Side-chain swaps in an antibody Fv against UPF0179 protein Maeo_1037

A lysine on a short helix, surrounded in the starting model by aromatic rings, a proline and an aspartate from the antibody, marks this site on UPF0179 protein Maeo_1037 of Methanococcus aeolicus. All structures and outcomes here are computed predictions, and none has been tested experimentally.

Target sequence: MDKRITLIGSKIAKTGNEFIYCGVLEECSECRFKKICHDGLIVGKRYRIVSVRSAKHPCIAYGDGVKVIEVEPSNNFTILIESKKALEGLTLSHSDIQCNNILCKYYNLCHSEGMPEKYKIMELHEKIKCPKGNSLIKATVSTIN

Starting Fv: VH: QVQLQESGPGLVKPSQTLSLTCTVSGYSFSSGYAWHWIRQHPGKGLEWIGSIFYSGDTFYNPSLKSLVTISADTSKNQFSLKLSSVTAADTAVYYCARDWDERMHPYYMDVWGQGTTVTVSS VL: DIQMTQSPSSVSASVGDRVTITCKASQDIRTWLAWYQQKPGKAPEPLIYEASTLESGVPSRFSGSGSGTDFTLTISSLQPEDFATYYCQQAHSFPPTFGQGTKLEIK

Binder residues carry HC (heavy chain) or LC (light chain), and unprefixed residues belong to the target. Numbering is sequential along each chain.

(1) HC F59S replaces a CDR-H2 ring that rests against Leu90 and Leu92. Predicted binding drops. The model finds no reliable placement, but serine is probably too small and polar to cover these leucines.

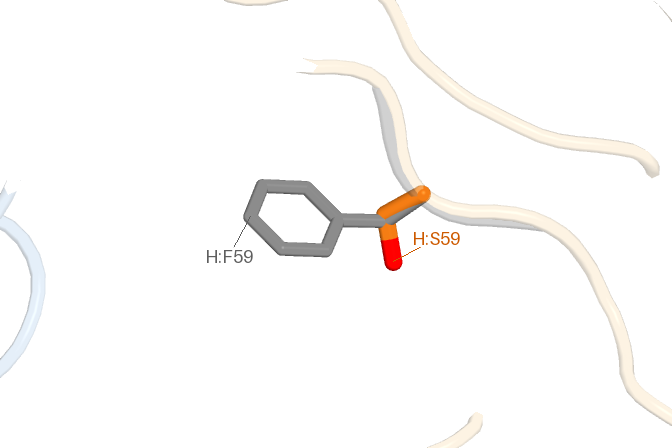
HC F59S, with the old side chain in gray overlaid on the new pose and the new one in orange; no target residue (otherwise blue) is near enough to draw. Dashes in these pictures mark polar contacts in a single prediction; the description keeps to bonds found in a majority of the models.

(2) HC P106Q swaps a CDR-H3 proline lying against Lys84 and Leu87. One would expect this variant to bind more weakly than the running best. Its contacts are uncertain; proline may provide both a compact nonpolar surface and a restraint on the loop.

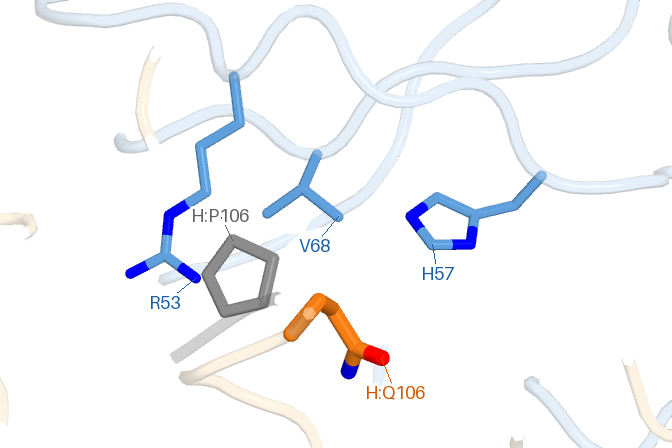
HC P106Q, with the old binder overlaid on the new pose, near Arg53, His57 and Val68.

(3) HC F59W enlarges the ring that meets Leu90 and Leu92. The predicted effect on binding is unfavorable. No dependable pose emerges, though the indole may be too bulky for the space.

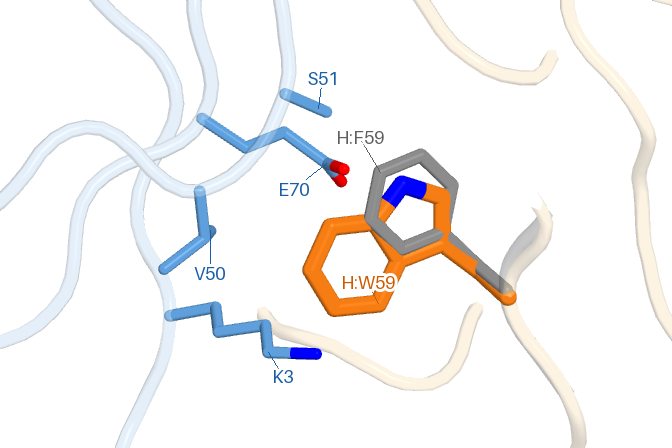
HC F59W, overlaid on the new pose, near Lys3, Val50, Ser51 and Glu70.

(4) HC F59Y adds a hydroxyl to the same leucine-facing ring. This candidate is predicted to bind slightly more avidly and becomes the running best. HC Tyr59 still covers Leu90 and Leu92, suggesting that a single ring fits well, but no new contact explains the small gain.

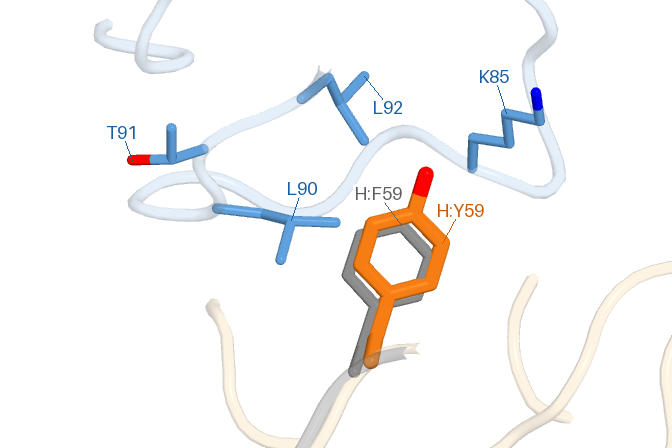
HC F59Y beside Lys85, Leu90, Thr91 and Leu92.

(5) HC M104E + HC H105R + LC F94L alters both CDR3 loops. The old residues hydrogen-bond through their backbones to Lys127, Lys84 and Glu88, respectively; HC Met104 also leans on Lys127 and Ser135, and LC Phe94 on Leu87 and Leu90. Computed binding falls, with no settled pose. Reduced cover of the leucines could contribute, but the swaps cannot be separated.

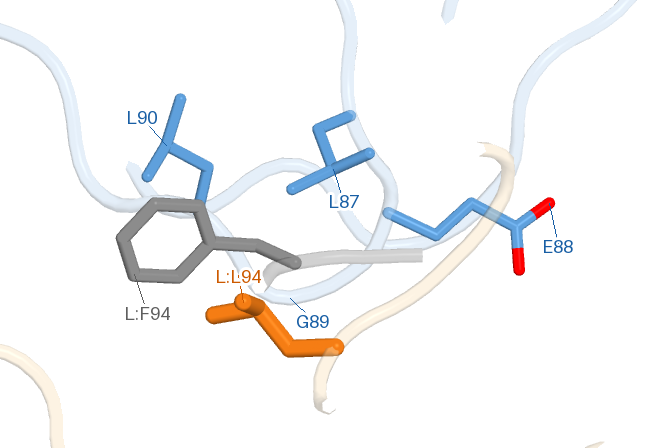
LC F94L beside Leu87, Glu88, Gly89 and Leu90.

(6) LC R30V replaces a CDR-L1 arginine that hydrogen-bonds to the backbone of Leu124 and His125 and lies against the latter. One would expect far weaker binding than for the running best. The placement is unreliable, but valine's short, nonpolar side chain cannot donate those bonds, a plausible cause.

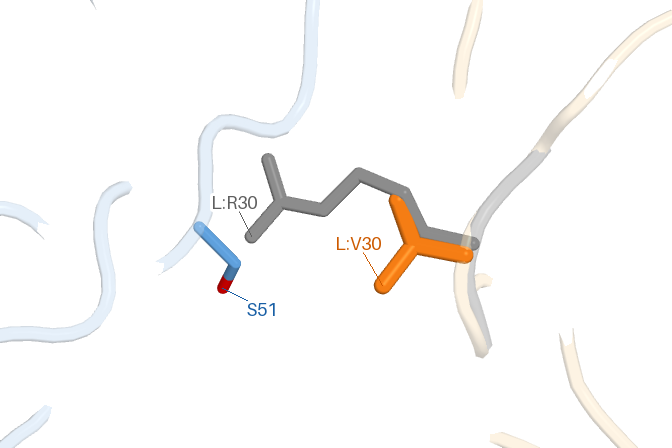
LC R30V, overlaid on the new pose, near Ser51.

(7) In HC R103G + HC M104D + LC H92R, the outgoing arginine has no steady contact, the methionine touches Lys127 and Ser135, and the histidine lies against Glu88, bonded backbone to backbone. The predicted effect is favorable, and all three swaps carry forward. HC Asp104 forms a salt bridge with Lys127, LC Arg92 adds one with Glu88 while keeping the backbone bond, and HC Gly103 only grazes Lys84. Charge pairing probably outweighs the losses elsewhere, which include the bridge from HC Asp57 to Lys85, although no single swap can be credited.

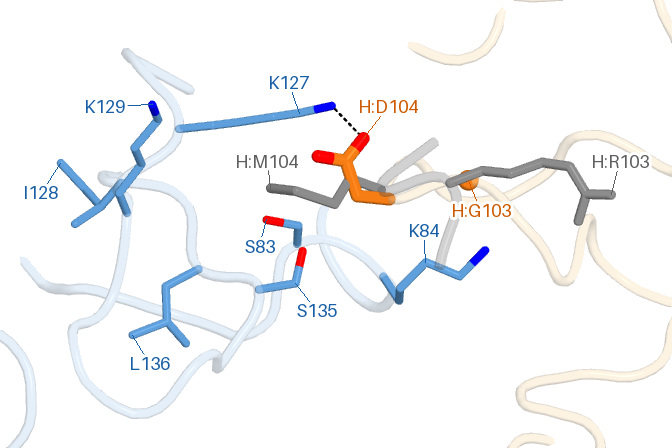
HC R103G + HC M104D near Ser83, Lys84, Lys127 and Ser135.

(8) HC D104M + LC R92F exchanges the partners of Lys127 and Glu88 for nonpolar residues. This candidate is predicted to bind far less avidly than the running best. Its pose is unresolved; the likely cost is that neither salt bridge can form.

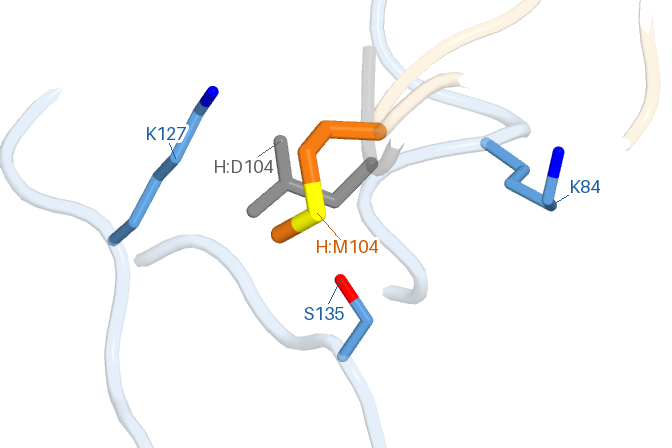
HC D104M beside Lys84, Lys127 and Ser135.

(9) HC D104M + HC P106S + LC R92H returns both bridging positions to their starting residues and replaces the proline, now against Lys84 and Ala86. Modelled binding drops. HC Met104 merely brushes the target, LC His92 holds Glu88 without a salt bridge, and HC Asp99 loses its bridge to Lys84. New hydrogen bonds from HC Ser106 to the Lys84 backbone and a restored bridge from HC Asp57 to Lys85 apparently do not compensate.

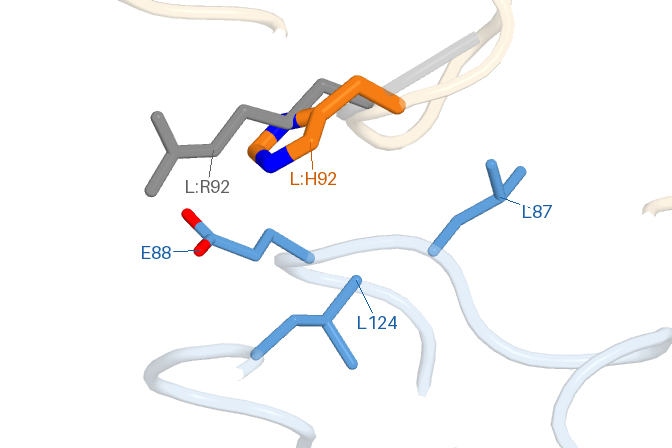
LC R92H beside Leu87, Glu88 and Leu124.

(10) HC D104M + HC Y107E changes the aspartate paired with Lys127 and the tyrosine covering Leu87. Much weaker binding is expected than for the running best. No trustworthy pose is available, but losing a salt bridge and setting a carboxylate beside leucine could both contribute.

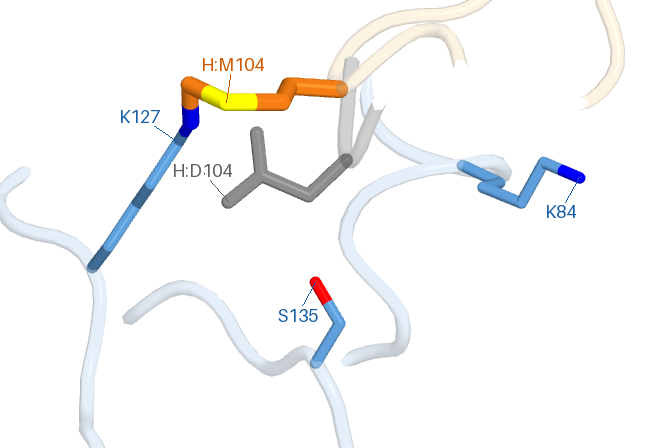
HC D104M with Lys84, Lys127 and Ser135.

(11) HC D104M + LC R92H + LC F94T replaces the partners of Lys127 and Glu88 along with the ring over Leu87 and Leu90. The predicted effect is strongly unfavorable. The Fv docks differently, with HC Met104 against Leu7, Phe33 and Ile36, LC His92 bonded to Val52, Ser54 and Ala55, and LC Thr94 on Ala55. Together the swaps seem to leave too little to hold the original site.

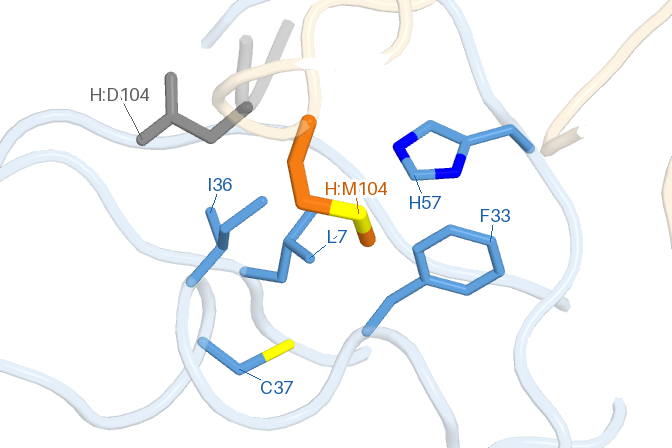
HC D104M, overlaid on the new pose, near Leu7, Phe33 and Ile36.

(12) HC A34Y enlarges a CDR-H1 alanine that has no steady target contact. This candidate is predicted to bind far more avidly and becomes the running best. HC Tyr34 hydrogen-bonds to the Lys85 backbone and nestles against Lys85 and Leu90, probably filling unused space. HC Tyr33 gains contact with Glu82, HC Asp57 bonds to Ser93 and HC Tyr59 to the Thr91 backbone, while HC Asp99 and HC Trp100 lose their bonds to Lys84.

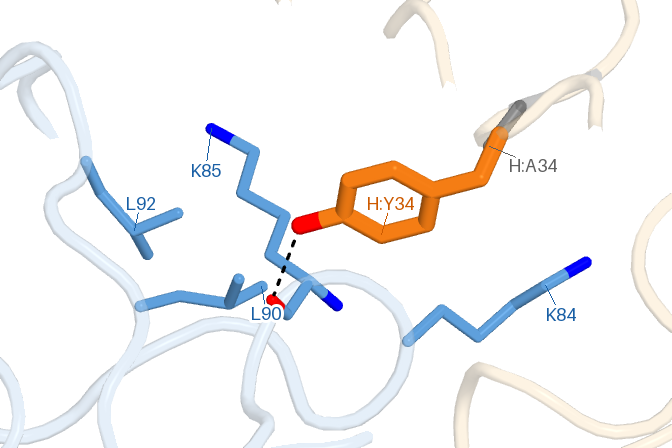
HC A34Y, overlaid on the new pose, near Lys84, Lys85, Leu90 and Leu92.

(13) HC Y33D + LC R92N replaces a tyrosine that hydrogen-bonds to Glu82 and lies along Lys84 and Lys85, together with the arginine bridging to Glu88. Predicted binding declines. HC Asp33 and HC Asp99 form salt bridges with Lys84, and LC Arg30 with Glu88, but LC Asn92 keeps only its backbone bond, and heavy-chain contacts with Leu90, Thr91 and Ser93 are lost. The added charge pairs seem a poor substitute for close packing, though either swap could be responsible.

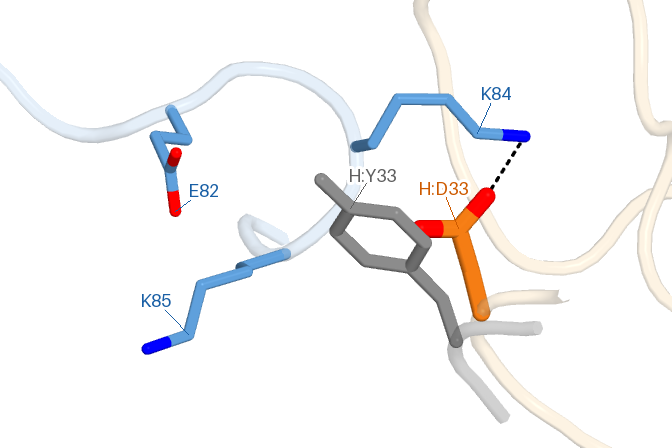
HC Y33D beside Glu82, Lys84 and Lys85.

(14) HC D57T swaps the CDR-H2 aspartate that hydrogen-bonds to Ser93. One would expect this variant to bind about as tightly as the running best, which stays unchanged. HC Thr57 makes no steady contact, suggesting that the bond contributes little.

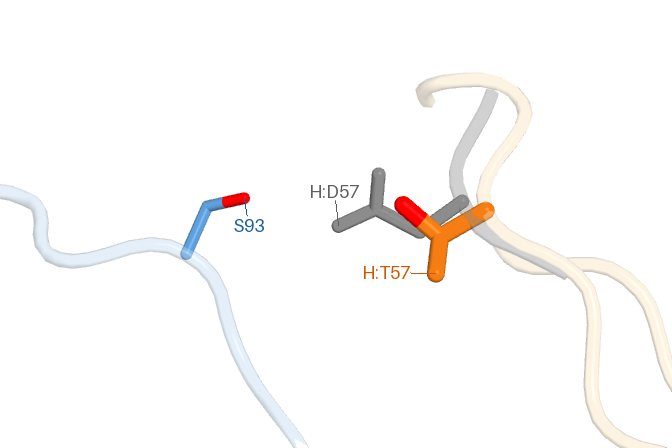
HC D57T beside Ser93.

The overall best is candidate 12, carrying HC A34Y + HC F59Y + HC R103G + HC M104D + LC H92R. Its predicted binding is far better than that of the start, and its interface is modelled with moderate confidence.

Final Fv: VH: QVQLQESGPGLVKPSQTLSLTCTVSGYSFSSGYYWHWIRQHPGKGLEWIGSIFYSGDTYYNPSLKSLVTISADTSKNQFSLKLSSVTAADTAVYYCARDWDEGDHPYYMDVWGQGTTVTVSS VL: DIQMTQSPSSVSASVGDRVTITCKASQDIRTWLAWYQQKPGKAPEPLIYEASTLESGVPSRFSGSGSGTDFTLTISSLQPEDFATYYCQQARSFPPTFGQGTKLEIK

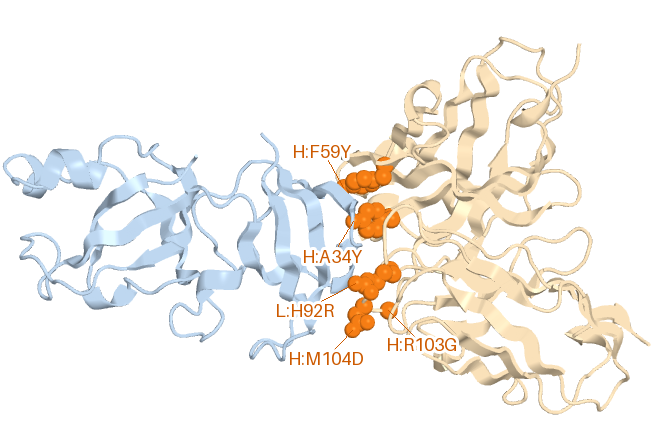
The final complex, with the target pale blue, the binder pale orange and side chains that differ from the start as orange spheres.

The predictions favor aromatic cover of the target from Glu82 to Leu90. The clearest case is HC Tyr34, which combines packing with a hydrogen bond to the target backbone. At HC position 59, tyrosine is slightly preferred to phenylalanine, and both to serine or tryptophan. HC Pro106 is favored over glutamine against Lys84 and Leu87. HC Tyr33, HC Tyr107 and LC Phe94 also appear worth keeping, although they are varied only alongside other swaps.

Around this patch, the models favor LC Arg30 reaching the backbone of Leu124 and His125, an acid at HC position 104 for Lys127, and arginine at LC position 92 for Glu88, the last two on the evidence of combined swaps. HC position 57 tolerates threonine. The predictions argue against shrinking or charging the rings that cover the leucines, removing the partners of Lys127 and Glu88, or trading packing for extra salt bridges to Lys84.